Client: What chemical problem does this site on Benzoyl-CoA oxygenase component A, from Thermosediminibacteraceae, pose for an antibody Fv?

Consultant: It sets acidic loops beside a patch of leucines, proline and phenylalanine, so a binder faces both charged and greasy surface. All structures and binding outcomes here are computed, not measured.

Client: These are the sequences.

Target: MLVIDKTECIGCGTCFHLCPFDAIKEKHYGGKEIYEVIEESCMECLLCLKACPLRAVNWKEEDFERWDSVDKVC

Starting Fv: VH: QVQLQQPGTDLVKPGASVKLSCKASGYTFTSNLMHWVKQRPGQGLEWIGNIRPKSGKINQNEKFKNKATLTVDKSSSTAYMHLSSLTSEDSAVYYCAIRRYGVLYWGQGTTLTVSS VL: DIVMTQSQKFMSTSVGDRVSVTCKASQNVYEVLAWYQQKPGQSPKALIYSADMRSSGVPDRFTGSGSGTDFTLTISDVQSEDLTEYFCEQNFSLPMTFGGGTKLEIK

This is the structural model for those sequences.
């Protein structure tokens, strides 16, 4: 399933406004607004993953913890 | 490797019901939506609906809401689709499929024939 | 419902050619479009996701392009095994819907 990395999310809201299934909700974390994917509503269309400017949207499954292995050179 | 195992054929009479099965393996069954798709020759593909195995939540095409009922058995990693009041219009290949990485991974398909 | 239209049901091509299969959506689906290949008697095989991203194991001669309503699957250097059927799918809005398919055949 899709998850948004809380530490990478800048709260821009791009994913929230684009999601056609209303599967993204605003949350508060560390004094900022960030976004979270709601599993029960997500249809895995990947629009949010492709649109995120910081690539904060990734897969949660063990065989695809890719954001943990991504180069940190940005 | 993802595998979705479906019986190859089923033959039923008009007015009867049928329960089509889809046994999943090669992934965590509760991690993906299970979709059902109907394919008739010359009619193309129609999405019937999906079910989230973890919660049992269903999204269904309005066209099929009185025709198809979707269930899962988590203990056997098997999804089911019950089709009721069968007519010749229900003769088709029925696929189960899961969405991973933005695309559907399809089962083998069950060819259902509804014949007098 | 979003209607997905593949205007050409059949297309003739030759091995080694470049061919483009088109798909039109009746409404904006952004980039939420997939392409599938289906050989006779087989279940569909995924080729492209998110309009332009190749699925794992798909040869680089398959490329997807487009956004919004107009999408193209391009096959460069057509191989004999590519002479089969292709269809698009949108997953932007429920019900998800499919194109009617385009069969590539030998010229």
């Amino acid at each position: 399933m899709l998850v948004i990395d809380k530490t990478e999310c800048i709260g821009c809201g791009t994913c929230f406004h684009l999601c056609p299934f209303d599967a993204i909700k605003e949350k508060h974390y560390g004094g900022k607004e960030i976004y979270e994917v709601i599993e029960e509503s997500c249809m895995e269309c990947l629009l949010c993953l492709k649109a995120c400017p910081l690539r904060a949207v990734n897969w949660k499954e063990e065989d695809f913890e890719r954001w943990d292995s991504v180069d940190k050179v940005c | 490797q993802v595998q979705l195992q479906q019986p190859g054929t089923d033959l039923v009479k008009p007015g009867a019901s049928v329960k089509l099965s889809c046994k999943a393996s090669g992934y965590t069954f509760t991690s993906n939506l299970m979709h059902w798709v109907k394919q008739r020759p010359g009619q193309g593909l129609e999405w019937i609906g999906n079910i989230r195995p973890k919660s049992g939540k269903i999204n269904q095409n309005e066209k099929f809401k009185n025709k198809a009922t979707l269930t899962v058995d988590k203990s056997s990693s098997t999804a089911y689709m019950h089709l009721s009041s069968l007519t010749s219009e229900d003769s088709a290949v029925y696929y189960c499929a899961i969405r991973r990485y933005g695309v559907l991974y399809w089962g083998q398909g069950t060819t259902l024939t509804v014949s007098s | 419902d979003i209607v997905m239209t593949q205007s050409q049901k059949f297309m003739s091509t030759s091995v080694g050619d470049r061919v483009s299969v088109t798909c039109k959506a009746s409404q904006n689906v952004y980039e939420v479009l997939a392409w599938y290949q289906q050989k006779p008697g087989q279940s569909p095989k995924a080729l492209i996701y998110s309009a332009d991203m190749r699925s794992s194991g798909v040869p680089d001669r398959f490329t997807g392009s487009g956004s919004g309503t107009d999408f193209t699957l391009t096959i460069s250097d057509v191989q004999s095994e590519d002479l089969t059927e292709y269809f698009c799918e949108q997953n932007f809005s429920l019900p998800m819907t499919f194109g009617g398919g385009t069969k590539l055949e030998i010229k």

Consultant: Numbering runs sequentially along each chain. I prefix binder residues with HC for heavy chain or LC for light chain; the rest are the target's. The HC mostly faces acidic E39, E40, E44 and E61 to D63, while the LC covers P20, F21, L46, L47 and K50. Each mutant is compared with the parent, the best design so far.

Client: Verdict on LC Y30R+S50F?

Consultant: Predicted to be beneficial, so this becomes the parent. In CDR-L2, serine's backbone hydrogen bond to target K50 gives way to a ring lying against L46, L47 and K50. In CDR-L1, arginine keeps tyrosine's contact with L47 but leaves L18. The LC D52 salt bridge to K50 also goes. Burying leucines may outweigh these losses, though the mutations' effects are not separated here.

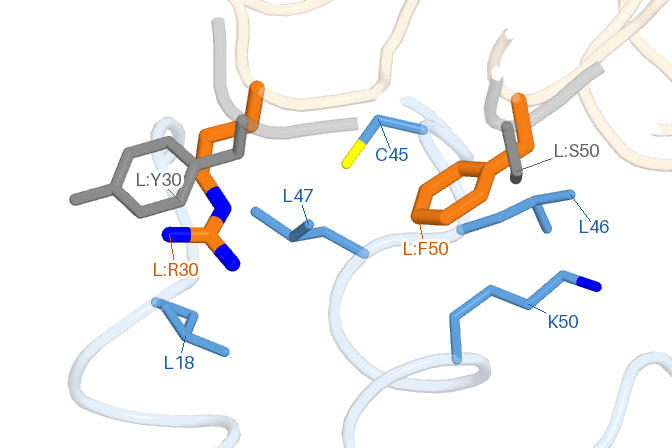
LC Y30R+S50F near target L18, L46, L47 and K50, with old side chains gray, new ones orange and target residues blue. Only one of the repeated predictions is pictured each time, with dashes for its possible hydrogen bonds; the description keeps to bonds found in a majority of the models.

Client: Does HC G102R with LC F92Y+S93H improve binding?

Consultant: No, it is predicted to make binding worse. The CDR-H3 arginine reaches target L46 and forms a salt bridge with D71, where glycine made little contact. However, CDR-L3 position 92 loses L47, the neighbouring histidine only grazes P20 and F21, and HC Y101 leaves W59. Lost hydrophobic packing may cost more than the salt bridge supplies.

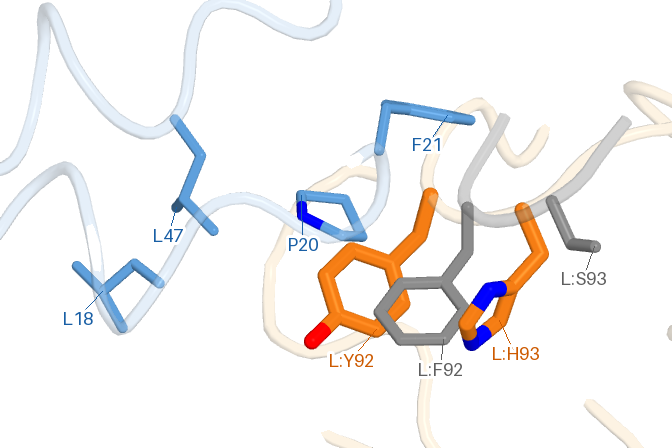
LC F92Y+S93H beside target P20, F21 and L47.

Client: Assume HC T28Q is introduced. Is binding predicted to drop?

Consultant: No, it is predicted to stay level, so the parent stands. This CDR-H1 residue keeps its backbone hydrogen bond to target E61 and trades its E62 contacts for packing against D63, apparently an even exchange.

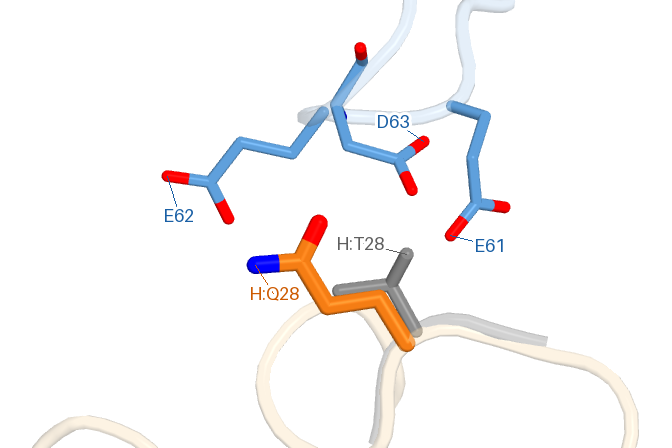
HC T28Q beside target E61, E62 and D63.

Client: For my report, what is the expected effect of HC G102F?

Consultant: It is expected to diminish binding. The ring settles on target L46, but LC Y49 loses that same leucine, and the LC N91 hydrogen bond moves from the M43 backbone to that of E44. I infer that bulk here disturbs existing contacts.

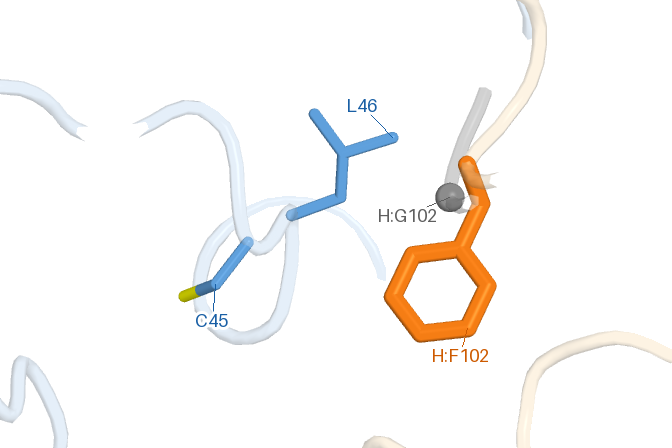
HC G102F near target C45 and L46, with the old binder laid onto the new pose.

Client: Verdict on LC V32A?

Consultant: Detrimental, by prediction. This CDR-L1 valine nestles against target C45 and L47, whereas alanine scarcely reaches C45. LC N91 picks up that cysteine, but removing valine's methyl groups probably leaves a gap in the hydrophobic patch.

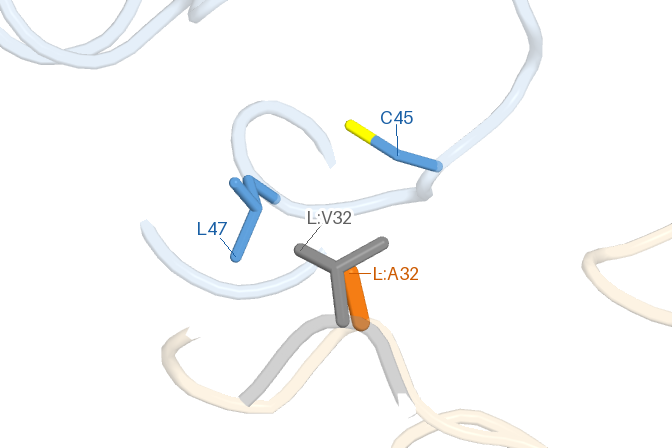
LC V32A beside target C45 and L47.

Client: Does LC M53E+L94I improve binding?

Consultant: No, the prediction is roughly neutral, and neither is kept. The CDR-L2 glutamate forms a salt bridge with target K50, which methionine only brushed, and isoleucine covers F21 and M43 as leucine did. An exposed salt bridge may gain little, since water already solvates both charges well.

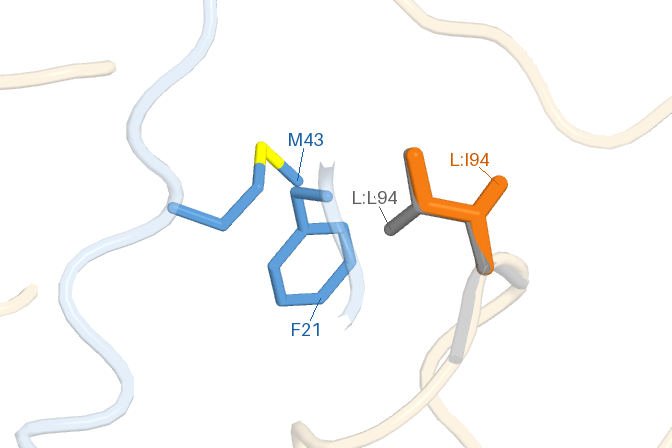
LC L94I beside target F21 and M43.

Client: Assume LC F50S+F92L is introduced. Is binding predicted to drop?

Consultant: Yes, predicted to drop sharply. Serine regains the backbone hydrogen bond to target K50, and the LC D52 salt bridge returns, but position 50 gives up L46 and L47. Leucine at 92 keeps P20 and also loses L47. Polar contacts seem a poor replacement for rings covering these leucines.

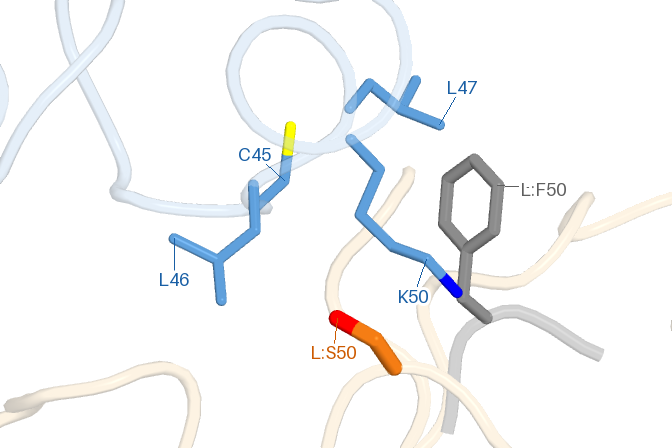
LC F50S beside target L46, L47 and K50.

Client: Briefly, what is the expected effect of HC G102W with LC F92M+S93W?

Consultant: It is expected to diminish binding greatly. The HC tryptophan spreads over target L46, L49, K50 and V70, the LC tryptophan reaches P20, and methionine retains P20 and L47. Yet the pose shifts, breaking the HC R100 salt bridge to E61, LC Y49's packing on L46 and LC N91's bond to M43. Every mutant enlarging HC G102 has fared worse, which suggests crowding, though only phenylalanine was tried alone.

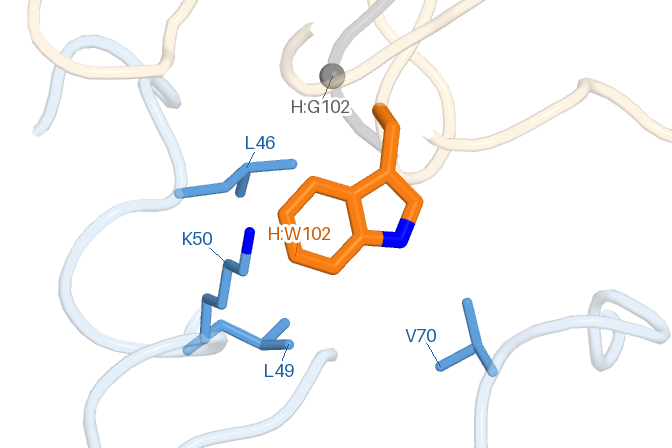
HC G102W near target L46, L49, K50 and V70, with the old binder laid onto the new pose.

Client: Verdict on LC F50V?

Consultant: Predicted to be detrimental. Valine still touches target L46 and K50 and adds a backbone hydrogen bond to K50, but falls short of L47. This mutation isolates the position, and suggests that it needs phenylalanine's reach as well as its hydrophobicity.

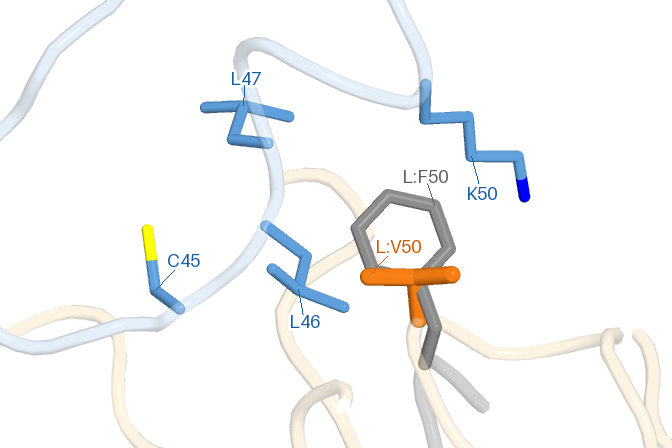
LC F50V beside target L46, L47 and K50.

Client: Does HC Y27L+T28Q+S31N improve binding?

Consultant: No, it is modelled as about neutral and is not carried forward. In CDR-H1, position 27 stays marginal, glutamine stays on target E62 but loses the bond to E61, and asparagine rests on M1, which serine only skimmed. HC L33 leaves M43, so gains and losses may cancel.

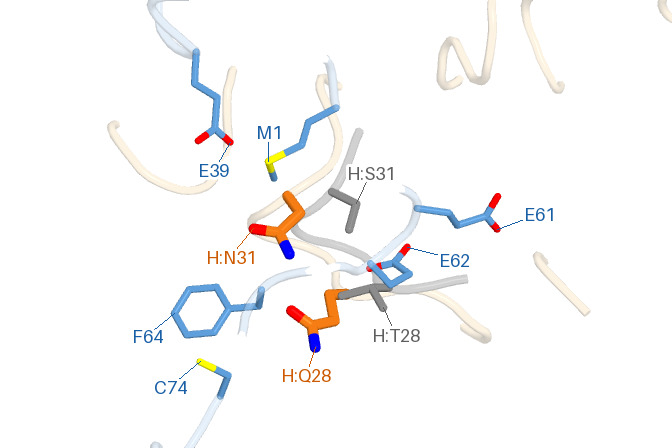
HC T28Q+S31N near target M1, E61 and E62.

Client: Assume HC T28S is introduced. Is binding predicted to drop?

Consultant: No, it is predicted to hold steady, and the parent is unchanged. Serine loses threonine's hydrogen bonds to target E61 and E62 and hardly meets E62 at all. Those bonds apparently contribute little in this parent.

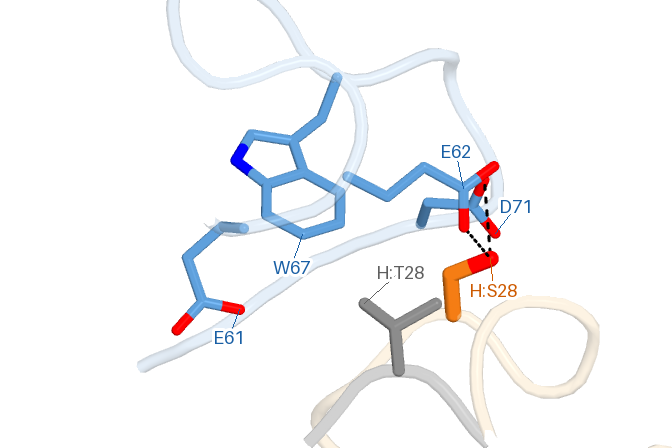
HC T28S near target E61 and E62.

Client: What effect should I report for HC Y27V?

Consultant: It is expected to enhance binding, and becomes the parent. Tyrosine only grazed target E61, and valine only grazes E62, so direct contact does not explain it. Elsewhere, HC N32 gains a hydrogen bond to E62 and HC Y101 a backbone hydrogen bond to E44. Valine may let the loops settle differently, although the earlier mutant with leucine here showed no gain.

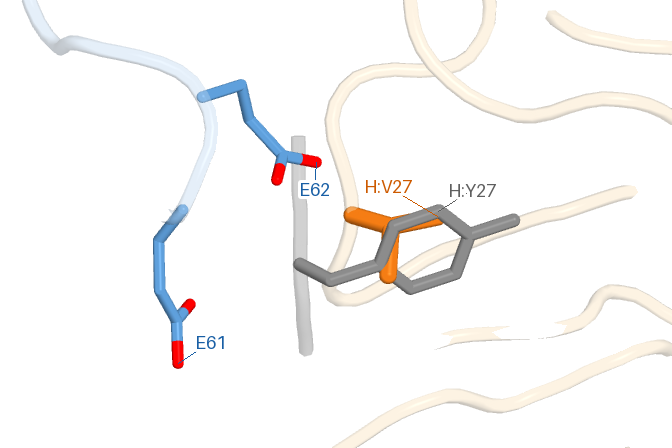
HC Y27V near target E61 and E62.

Client: Verdict on HC S31N+N32H+G56D?

Consultant: Neutral in the prediction, so the parent stays. Position 31 moves from target E62 to M1 and F64, histidine drops the hydrogen bond to E62, and the CDR-H2 aspartate finds no lasting partner. HC R100 also loses W59 and E62. New packing, including LC L94 on M43, may offset this.

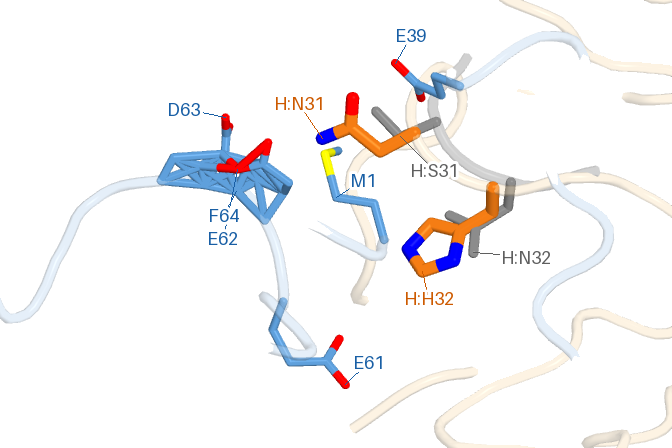
HC S31N+N32H near target M1, E61, E62 and F64.

Client: Does HC V27R+T28H+R52L improve binding?

Consultant: No, predicted binding gets worse. HC R52, in CDR-H2, donates hydrogen bonds to the target backbone at E39, E40 and C42 and forms a salt bridge with E40. Leucine can only lean on E39 and E40. That is a plausible cause, but histidine also loses position 28's hold on E62, and the new arginine barely reaches that glutamate.

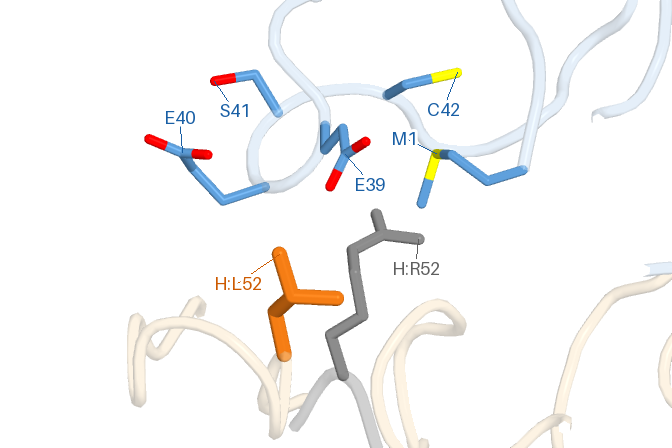
HC R52L beside target E39, E40 and C42.

Client: Assume HC Y101H is introduced. Is binding predicted to drop?

Consultant: Yes, it is predicted to fall. This CDR-H3 tyrosine lies against target L46, L49 and W59, with a backbone hydrogen bond to E44. Histidine keeps only W59 and bonds to E61 instead, while HC T28 and HC N32 lose E62. The smaller, more polar ring probably suits this hydrophobic surface less well.

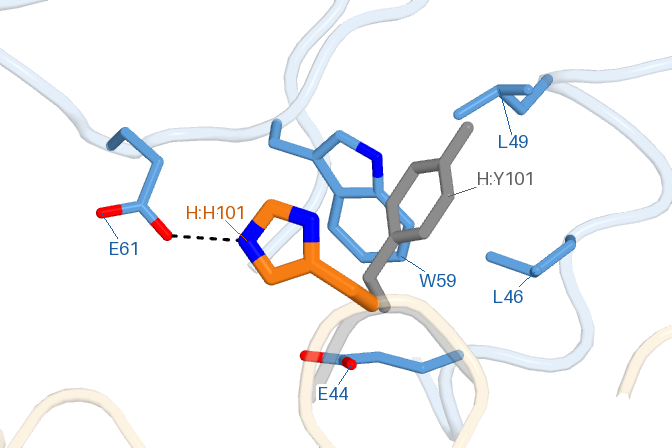
HC Y101H among target E44, L46, L49, W59 and E61.

Client: In short, what is the expected effect of HC T28Q+S31N+N32H?

Consultant: It is expected to enhance binding, making this the parent. Glutamine preserves threonine's contacts with target E62. Asparagine now hydrogen-bonds to E62 and touches M1 and D63, while histidine keeps position 32's bond to E62 and adds packing on E61. HC R100 loses W59 and E62, but the polar cluster seems to compensate. Each mutation appeared earlier in a neutral mutant, so the benefit probably depends on the combination.

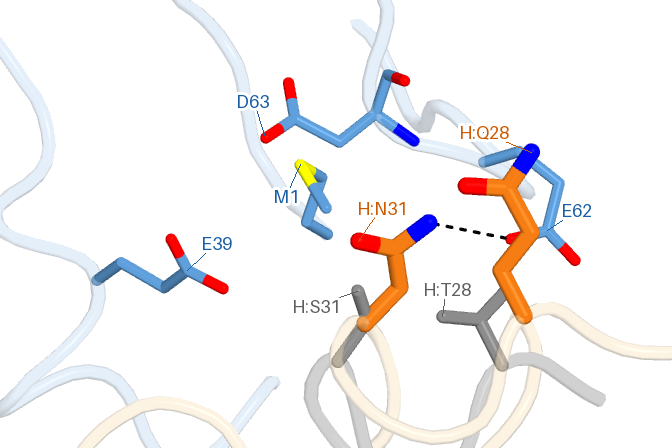
HC T28Q+S31N near target M1, E62 and D63.

Client: Verdict on HC N31H+R99K?

Consultant: Predicted to be strongly detrimental. Histidine loses asparagine's hydrogen bond to target E62 and its packing on M1 and D63. In CDR-H3, lysine keeps the charge but barely reaches E44, where arginine lay against it. Shape seems to matter beyond charge, though either mutation could be responsible.

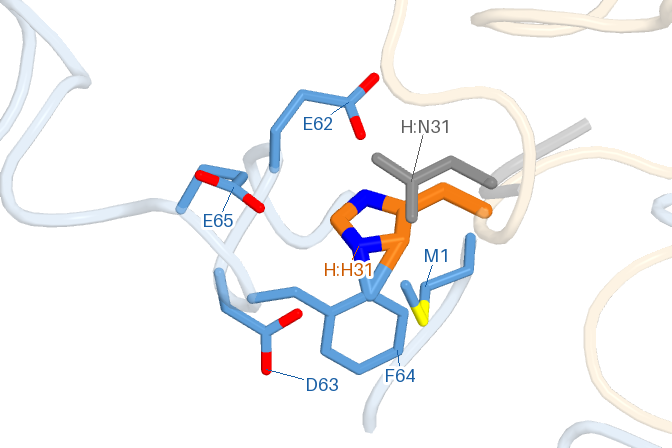
HC N31H near target M1, E62 and D63.

Client: Which design is best overall?

Consultant: The one carrying LC Y30R+S50F and HC Y27V+T28Q+S31N+N32H. It is predicted to bind far better than the start, with a confidently modelled interface.

Final Fv: VH: QVQLQQPGTDLVKPGASVKLSCKASGVQFTNHLMHWVKQRPGQGLEWIGNIRPKSGKINQNEKFKNKATLTVDKSSSTAYMHLSSLTSEDSAVYYCAIRRYGVLYWGQGTTLTVSS VL: DIVMTQSQKFMSTSVGDRVSVTCKASQNVREVLAWYQQKPGQSPKALIYFADMRSSGVPDRFTGSGSGTDFTLTISDVQSEDLTEYFCEQNFSLPMTFGGGTKLEIK

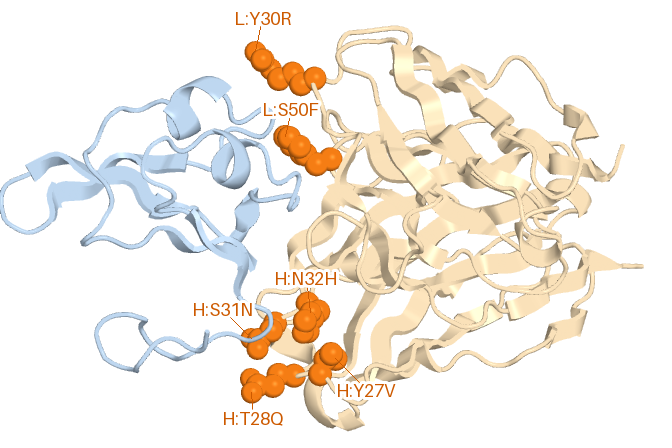
The final complex, with the target pale blue, the binder pale orange and side chains that differ from the start as orange spheres.

Client: What does this target want from a binder?

Consultant: The predictions favor broad hydrophobic cover around target L46 and L47: phenylalanine at LC 50, valine at LC 32 and tyrosine at HC 101. Each loses ground when individually made smaller. Phenylalanine at LC 92 also looks useful, though it was only changed alongside other residues.

On the acidic side, they favor hydrogen-bond donors that fit: HC R52 at target E39 to C42, and HC N31 and HC H32 at E62, with HC R99 on E44 and HC R100 on E61. Here the evidence comes from combined mutations and modelled contacts. Valine beats tyrosine at HC 27, while HC 28 tolerates several polar residues. The predictions argue against adding bulk at HC G102, and against giving up packing on the target's leucines for an extra salt bridge or hydrogen bond.